# A nanobody against a bacterial ParB/Sulfiredoxin domain

The target, a bacterial ParB/Sulfiredoxin domain-containing protein: MKTSTKKNNQTKDSIWMKEPEDHDFPAAQDYLELLFEPDEAKKMVEKLKTAPTITKKSKDILRASKLALLPETNIHVKENLKKVQKNKKLSPILLVRGQHELIIADGYHRLCCSYYLTEDLEVPCRLI

The starting nanobody: EVQLVESGGGLVQAGGSLRLSCVASGITVSTSFLAWYRQPPGNERDWVATINPYGTSYADSVKGRFTVSRDNAKNTLYLQMNSLEPEDTATYYCWDFGDDIWGQGTLVTVSS

The two are predicted to dock like this:
Amino acid sequence: MKTSTKKNNQTKDSIWMKEPEDHDFPAAQDYLELLFEPDEAKKMVEKLKTAPTITKKSKDILRASKLALLPETNIHVKENLKKVQKNKKLSPILLVRGQHELIIADGYHRLCCSYYLTEDLEVPCRLI
Amino acid sequence: EVQLVESGGGLVQAGGSLRLSCVASGITVSTSFLAWYRQPPGNERDWVATINPYGTSYADSVKGRFTVSRDNAKNTLYLQMNSLEPEDTATYYCWDFGDDIWGQGTLVTVSS
Repeated sequence: MKTSTKKNNQTKDSIWMKEPEDHDFPAAQDYLELLFEPDEAKKMVEKLKTAPTITKKSKDILRASKLALLPETNIHVKENLKKVQKNKKLSPILLVRGQHELIIADGYHRLCCSYYLTEDLEVPCRLI
Repeated sequence: EVQLVESGGGLVQAGGSLRLSCVASGITVSTSFLAWYRQPPGNERDWVATINPYGTSYADSVKGRFTVSRDNAKNTLYLQMNSLEPEDTATYYCWDFGDDIWGQGTLVTVSS
């Protein structure tokens, strides 16, 4: 555990930003409004803006969300892989606890992209 | 021109091992985003493993049994396959993500 933690943090820093980007929050709100009323979705996004950035295993996020790993050939996953290939970083994943499943409010394609990059599979996220 | 040539496929009994090779030209393996895919008979290509400057990753169906690696001096990508099962029977391809170039493939047949 100790040795894998140090290596994971170095790889994570080379792939991931420490904080979400400003445009991630409107994107999360657009998605959450498909599942919740607009006022409720807005409250969730405000909580995401102030939540701490933590780490979770990407495999656990996919399983809890009941979502499949998208193929490398998916256009949005491929765009994220090209971004990383050009030494650009990915913003953390925005997550909301749902009644029966974890909701990926923003970053599903970034999560899938990261799965193809490294075995350690820990990703930064905000969870409310 | 990027070219990838796989070799090392063949017939092996269940429980056996094989090592596949992918010799690359026109790219530098150490800095490339490379992958192994496989196509079972009559099926679509499935992701097996990736290797890139950030690390490696594996499909759940092969994790713990297969290992991807590279030899930078020989500009060659490897796939070590252990504890082979009949379900591993497929044509195995190496793939260069950056240029979207596939090798011609090497057939692996695992008999029970």

Residues are numbered sequentially along each chain, without an antibody numbering scheme. All structures and outcomes here are computed predictions, with no binding measurements behind them.

The site includes a target helix running through K78, L81, K82, V84 and Q85, and a second helix that ends at Y115, Y116 and L117 before opening into a loop at T118 and E119. Other target loops supply I15 and E72.

In the starting nanobody, F33 of CDR1 and F97 of CDR3 lie against the first helix. CDR2 hydrogen bonds to the backbone around the end of the second, and its Y54 reaches target I15. In the framework, Y37 hydrogen bonds to target E72, and D60 pairs with target K59. Each mutant is compared with the baseline, the best design so far, which is initially this one.

## CDR2 and its neighbours across the site

The first mutant, A35->G + T50->R + Y54->H + G55->I, is predicted to be strongly deleterious. In the baseline, binder T50 rests on target Y116 and hydrogen bonds to its backbone, while Y54 meets target S14, I15, V84 and N87. Binder A35 and G55 only graze the target. The mutant has no reliable bound structure. A long, charged arginine may fit poorly in place of threonine, but the effects of the edits cannot be separated. All are dropped.

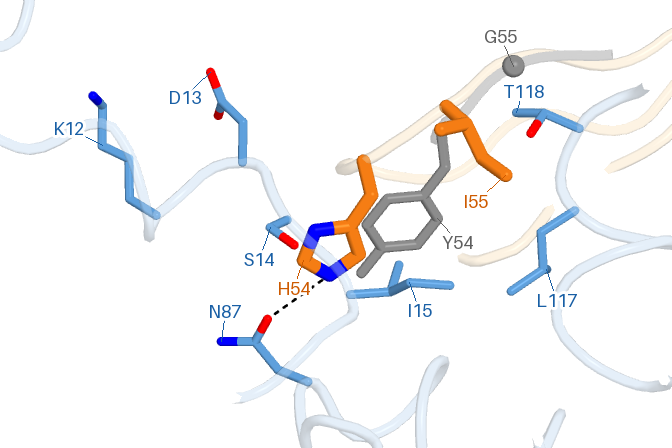
Y54->H and G55->I near target I15, N87, L117 and T118, with old side chains gray, new ones orange and target residues blue. The close-ups each come from a single predicted structure, whose polar contacts are dashed; the text follows the consensus of the predictions, so the two can differ.

N52->S + Y54->F + F97->I + G98->F is predicted to be beneficial and becomes the baseline. Binder S52 gives up hydrogen bonds to the backbone of target Y116 and L117. F54, lacking a hydroxyl, loses the bonds to target V84 and N87 but still covers I15 and V84.

In CDR3, F98 takes over the packing against target L81, K82 and Q85, while the smaller I97 stays on K78 and adds a backbone hydrogen bond to it. Binder T50 also switches its hydrogen bond to target E72. Better placed nonpolar surface may outweigh the lost polar contacts, although no single edit can claim the gain.

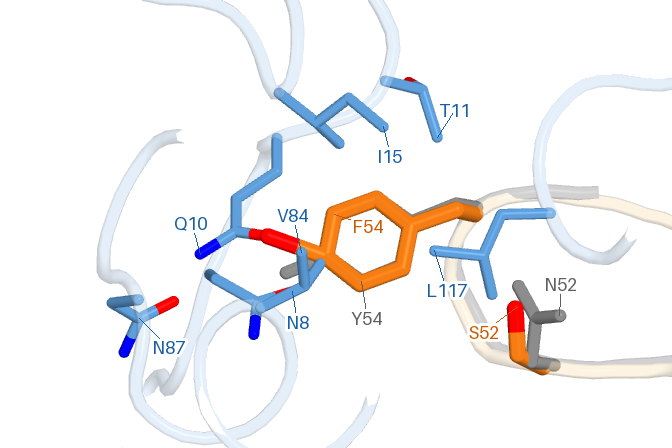
Y54->F and N52->S beside target I15, V84, N87 and L117.

For T50->D, the prediction is strongly deleterious. Binder T50 now touches and hydrogen bonds to target E72. Aspartate would replace a hydrogen bond donor with a negative charge next to that glutamate. Repulsion is a likely cause, though there is no dependable model of the mutant complex in which to check it.

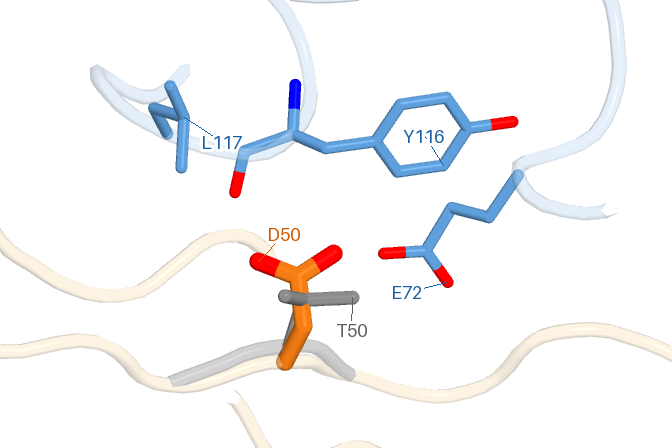
T50->D overlaid on the baseline pose, with target E72, Y116 and L117.

S52->D is also predicted to be strongly deleterious. Binder S52 only brushes target L117, and the mutant cannot be placed with confidence. The similarly sized asparagine bonded to the backbone here in the starting design, so charge is a better suspect than bulk: aspartate cannot donate a hydrogen bond to backbone carbonyls and is costly to remove from water.

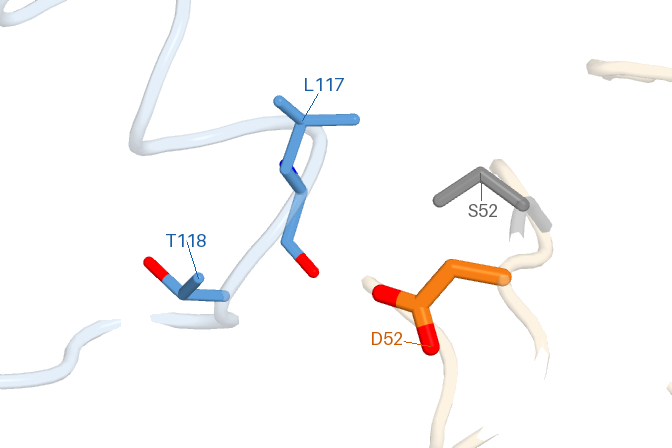
S52->D superimposed on the baseline pose, near target L117 and T118.

P53->Y comes out as strongly deleterious in the prediction. Neither side chain keeps a steady hold on the target, so direct contacts do not explain this. Binder F33 and S57 gain hydrogen bonds, while I97 lets go of target K78 and F98 of target L81. Proline may hold CDR2 in a shape that lets the other loops seat well.

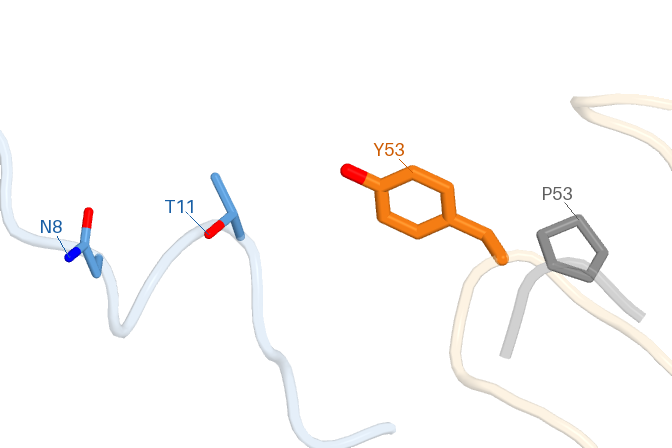
P53->Y with target N8 and T11.

The pair F33->Y + F54->A is predicted to be strongly deleterious. Binder Y33 meets target Q85 and L117 just as phenylalanine does, but A54 leaves target I15 and V84 and touches L117 instead. Uncovering that hydrophobic patch is a plausible cost, although the added hydroxyl at binder position 33 may contribute. A restored salt bridge from binder K63 to target E119 does not rescue the mutant.

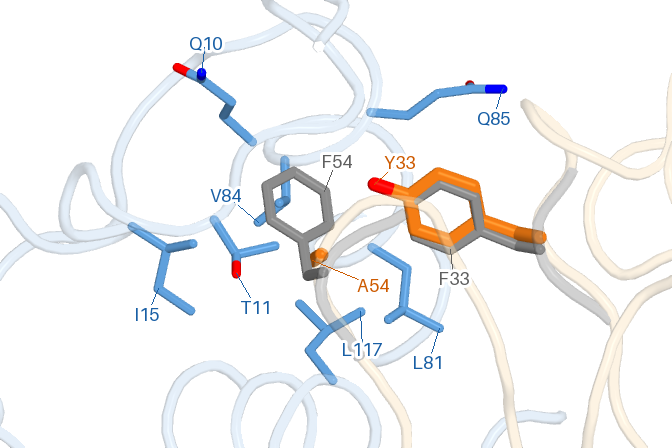
F33->Y and F54->A among target I15, L81, V84, Q85 and L117.

## The target backbone from Y115 to E119

S57->D + Y58->L has a strongly deleterious predicted effect. Binder S57 hydrogen bonds to the backbone of target Y115 and leans on Y116, whereas Y58 hardly reaches target E119. No trustworthy complex emerges for the mutant. A carboxylate would plausibly be a poor partner for this backbone and the nearby glutamate, but losing the tyrosine could matter too.

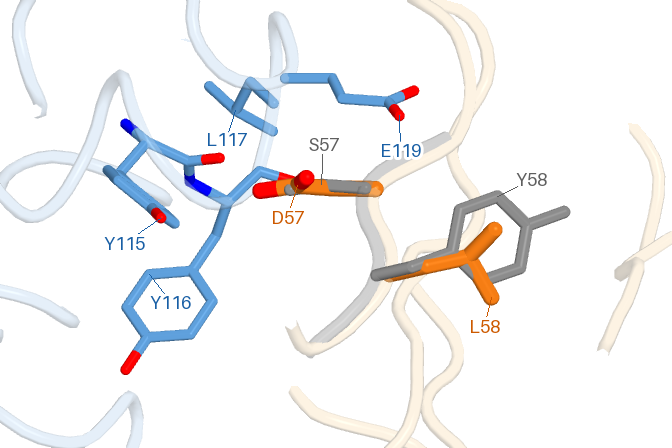
S57->D and Y58->L laid onto the baseline pose, with target Y115, Y116, L117 and E119.

G55->R + S57->A is likewise predicted to be strongly deleterious. Binder A57 remains against target Y116 but has no hydroxyl to bond with the Y115 backbone. R55 reaches target T118, where glycine only skims L117. The missing hydrogen bond, the loss of glycine's backbone freedom, or both could be responsible.

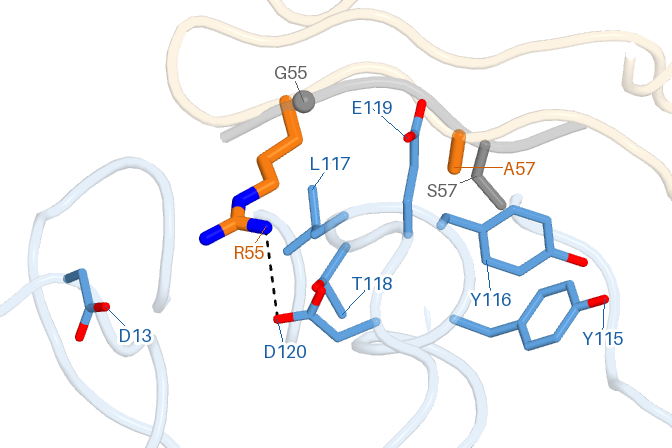
S57->A and G55->R along target Y115 to D120, with D13 also shown.

## CDR3 on the K78 to Q85 helix

F98->L is predicted to be neutral, and the baseline keeps F98. Leucine covers the same target residues, L81, K82 and Q85. Meanwhile binder F33 picks up target L81, and I97 loses its packing against K78. This suggests that position 98 needs hydrophobic bulk to lie along the helix, and that an aromatic ring is optional.

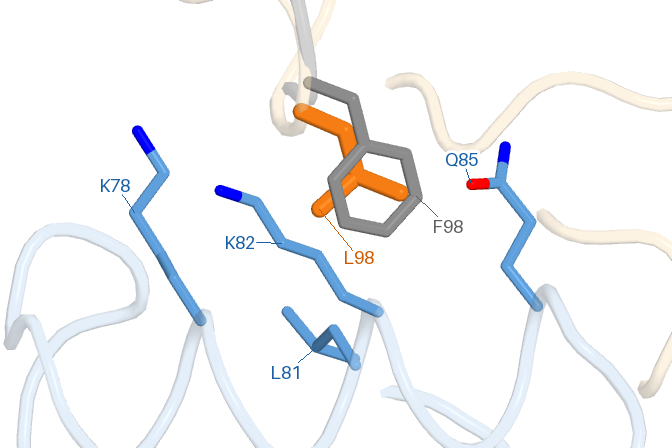
F98->L against target K78, L81, K82 and Q85.

The combination T28->D + F54->Y + I97->V + F98->G is deleterious by prediction. Binder position 28 has no lasting target contact either way, and Y54 retains the packing on target I15 and V84. The larger change is in CDR3: V97 moves from target K78 to L81, and G98 barely reaches the helix. Removing the side chain at 98 is a reasonable explanation, though it is not isolated here. A new salt bridge between binder D100 and target K78 is not enough to compensate.

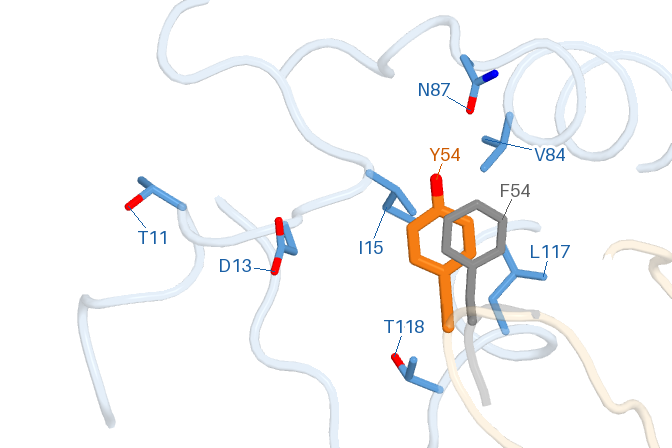
F54->Y near target D13, I15, V84 and N87.

## Around target L117 and T118

G55->A + Y58->W is predicted to be deleterious. Binder A55 gains contact with target T118, W58 loses tyrosine's faint touch on E119, and binder S57 adds hydrogen bonds to the target backbone. These contacts do not account for the decline. Even a methyl group may strain a turn that suits glycine, or tryptophan may fit poorly within the nanobody.

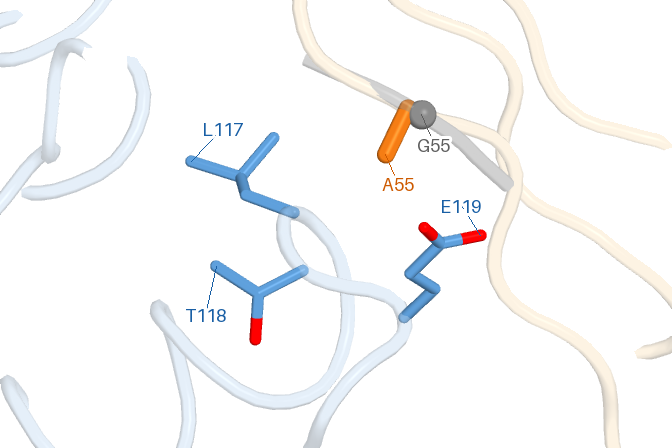
G55->A beside target L117, T118 and E119.

The single edit S57->N is predicted to be beneficial and is carried forward. Binder N57 keeps the hydrogen bond to the backbone of target Y115, adds one to that of T118, and extends its packing from Y116 to T118 and E119. Its neighbour T56 gains a backbone-to-backbone bond with target L117. An amide reaches farther than a hydroxyl and has more ways to hydrogen bond, which probably lets it bridge the helix end and the following loop.

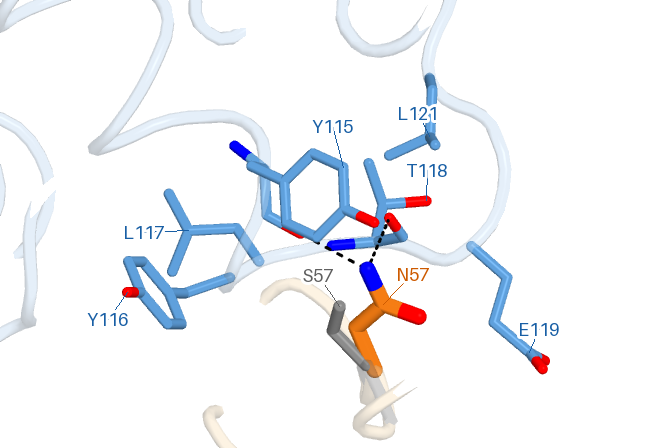
S57->N with target Y115 to E119 and L121.

With F33->I + D99->N the predicted effect is beneficial, and both edits join the baseline. Binder I33 keeps target V84, Q85 and L117, adds L81, and forms a hydrogen bond to Q85 through its own backbone. Binder W47 gains a hydrogen bond to target E72. CDR3 adjusts too: I97 gains target L81 but loses its hydrogen bond to K78, and F98 trades L81 for K86.

A branched aliphatic side chain may nestle between the target helices better than a flat ring. Binder position 99 makes no steady contact before or after, but removing its charge could still contribute.

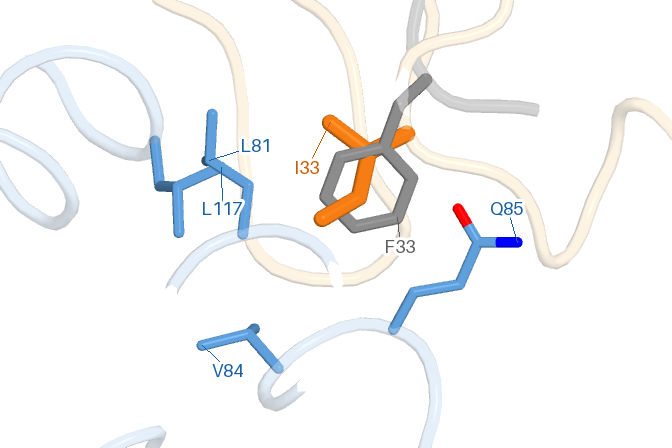
F33->I among target L81, V84, Q85 and L117.

## CDR2 between target I15 and E119

F54->W + F98->Y is predicted to be neutral, leaving the baseline unchanged. Binder W54 still covers target I15 and V84, exchanging D13 for Q85. Y98 lies on target K82, Q85 and K86 as phenylalanine does, and binder W47 loses its bond to target E72. Both edited positions seem to accept a larger aromatic group, with no net gain when changed together.

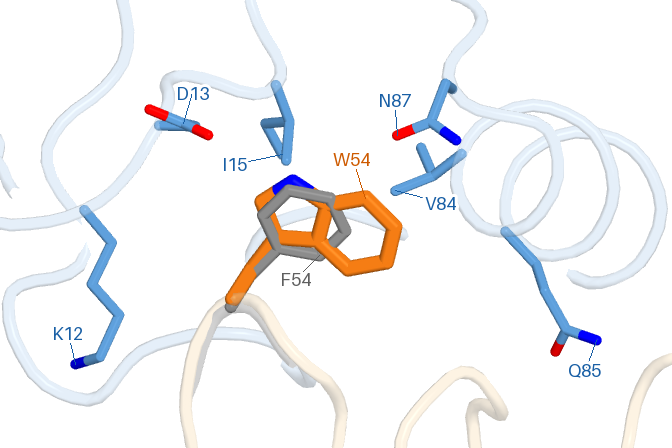
F54->W near target D13, I15, V84 and Q85.

The prediction for G55->T + T56->Y is deleterious. Binder T55 hydrogen bonds to the backbone of target L117 and touches T118. Y56 lies against target E119 and keeps the backbone pairing with it, but loses the pairing with L117. Farther away, binder I33, W47 and F54 lose contacts with target L81, E72 and I15, respectively. Replacing the glycine may reshape the loop, winning local contacts at the expense of the wider fit.

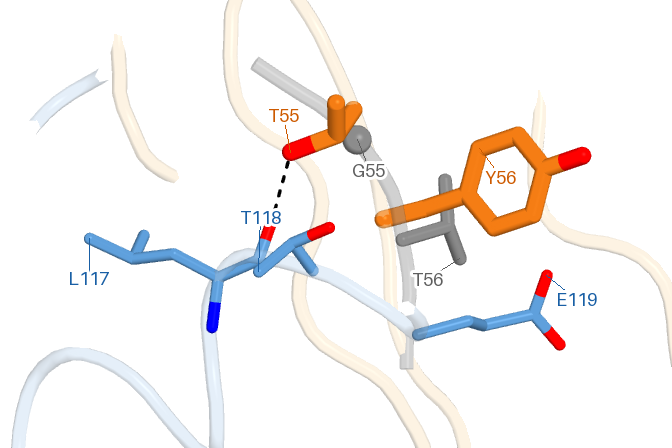
T56->Y and G55->T beside target L117, T118 and E119.

T56->H + N57->M is predicted to be neutral and is not kept. Binder H56, like tyrosine before it, rests on target E119 and loses the backbone bond to L117, so that bond appears dispensable. M57 gives up asparagine's hydrogen bonds and lies across target Y115, Y116 and E119. Packing by the longer side chain may substitute for the polar contacts, something alanine would be too small to do.

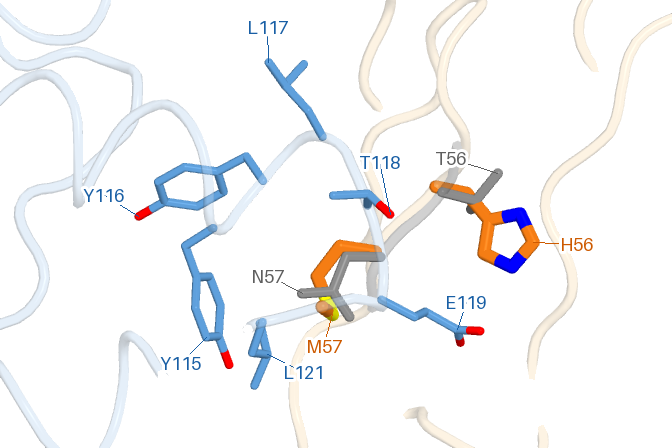
N57->M and T56->H with target Y115 to E119 and L121.

S32->T + F54->N is predicted to be deleterious. Binder position 32 only grazes target Q85 in either form. N54 retains target I15 but loses D13 and V84, while binder I33 also leaves V84 and N57 loses its bond to the T118 backbone. As with alanine at 54, the likely problem is that a smaller side chain cannot span the hydrophobic patch, though neither edit is tested alone.

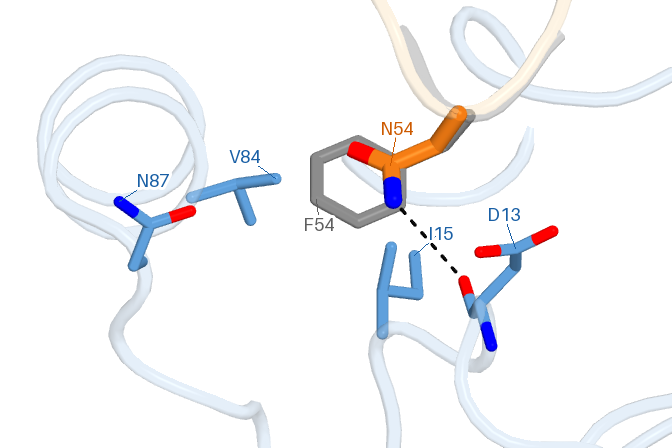
F54->N near target D13, I15, V84 and N87.

## The whole interface

The best design carries F33->I + N52->S + Y54->F + S57->N + F97->I + G98->F + D99->N. Together these edits are predicted to be strongly beneficial relative to the start, and the interface is modelled with confidence.

Its sequence: EVQLVESGGGLVQAGGSLRLSCVASGITVSTSILAWYRQPPGNERDWVATISPFGTNYADSVKGRFTVSRDNAKNTLYLQMNSLEPEDTATYYCWDIFNDIWGQGTLVTVSS

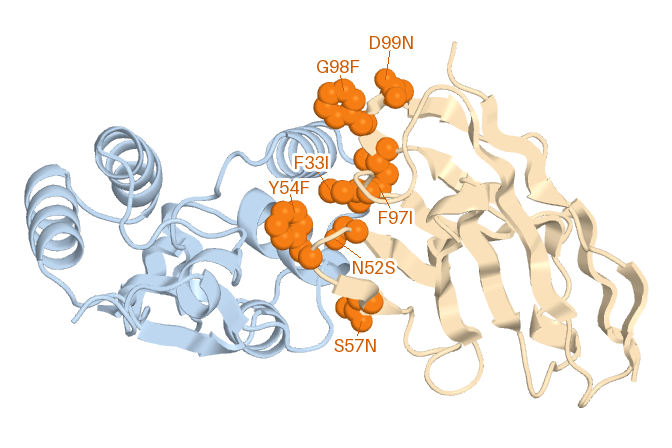
The final complex, with the target pale blue, the binder pale orange and side chains that differ from the start as orange spheres.

The predictions favor hydrophobic cover along the target helix from K78 to K86. Binder I33 sits between L81, V84 and L117, I97 lies on K78 and L81, and position 98 needs bulk, with leucine serving about as well as phenylalanine. At binder position 54, they favor an aromatic ring spanning target I15 and V84.

The rest of the interface is more polar. Binder Y37, W47 and T50 hydrogen bond to target E72, with W95 packed alongside, while D60 and D100 pair with target K59 and K78. Along target Y115 to E119, the predictions favor backbone pairing from binder position 56 and asparagine at 57, with methionine comparable when accompanied by H56.

The clearest things to avoid in the binder are aspartate at 50 or 52 and tyrosine in place of P53. Combined edits also argue, less directly, against aspartate or alanine at 57, small residues at 54 or 98, and replacing G55 or Y58.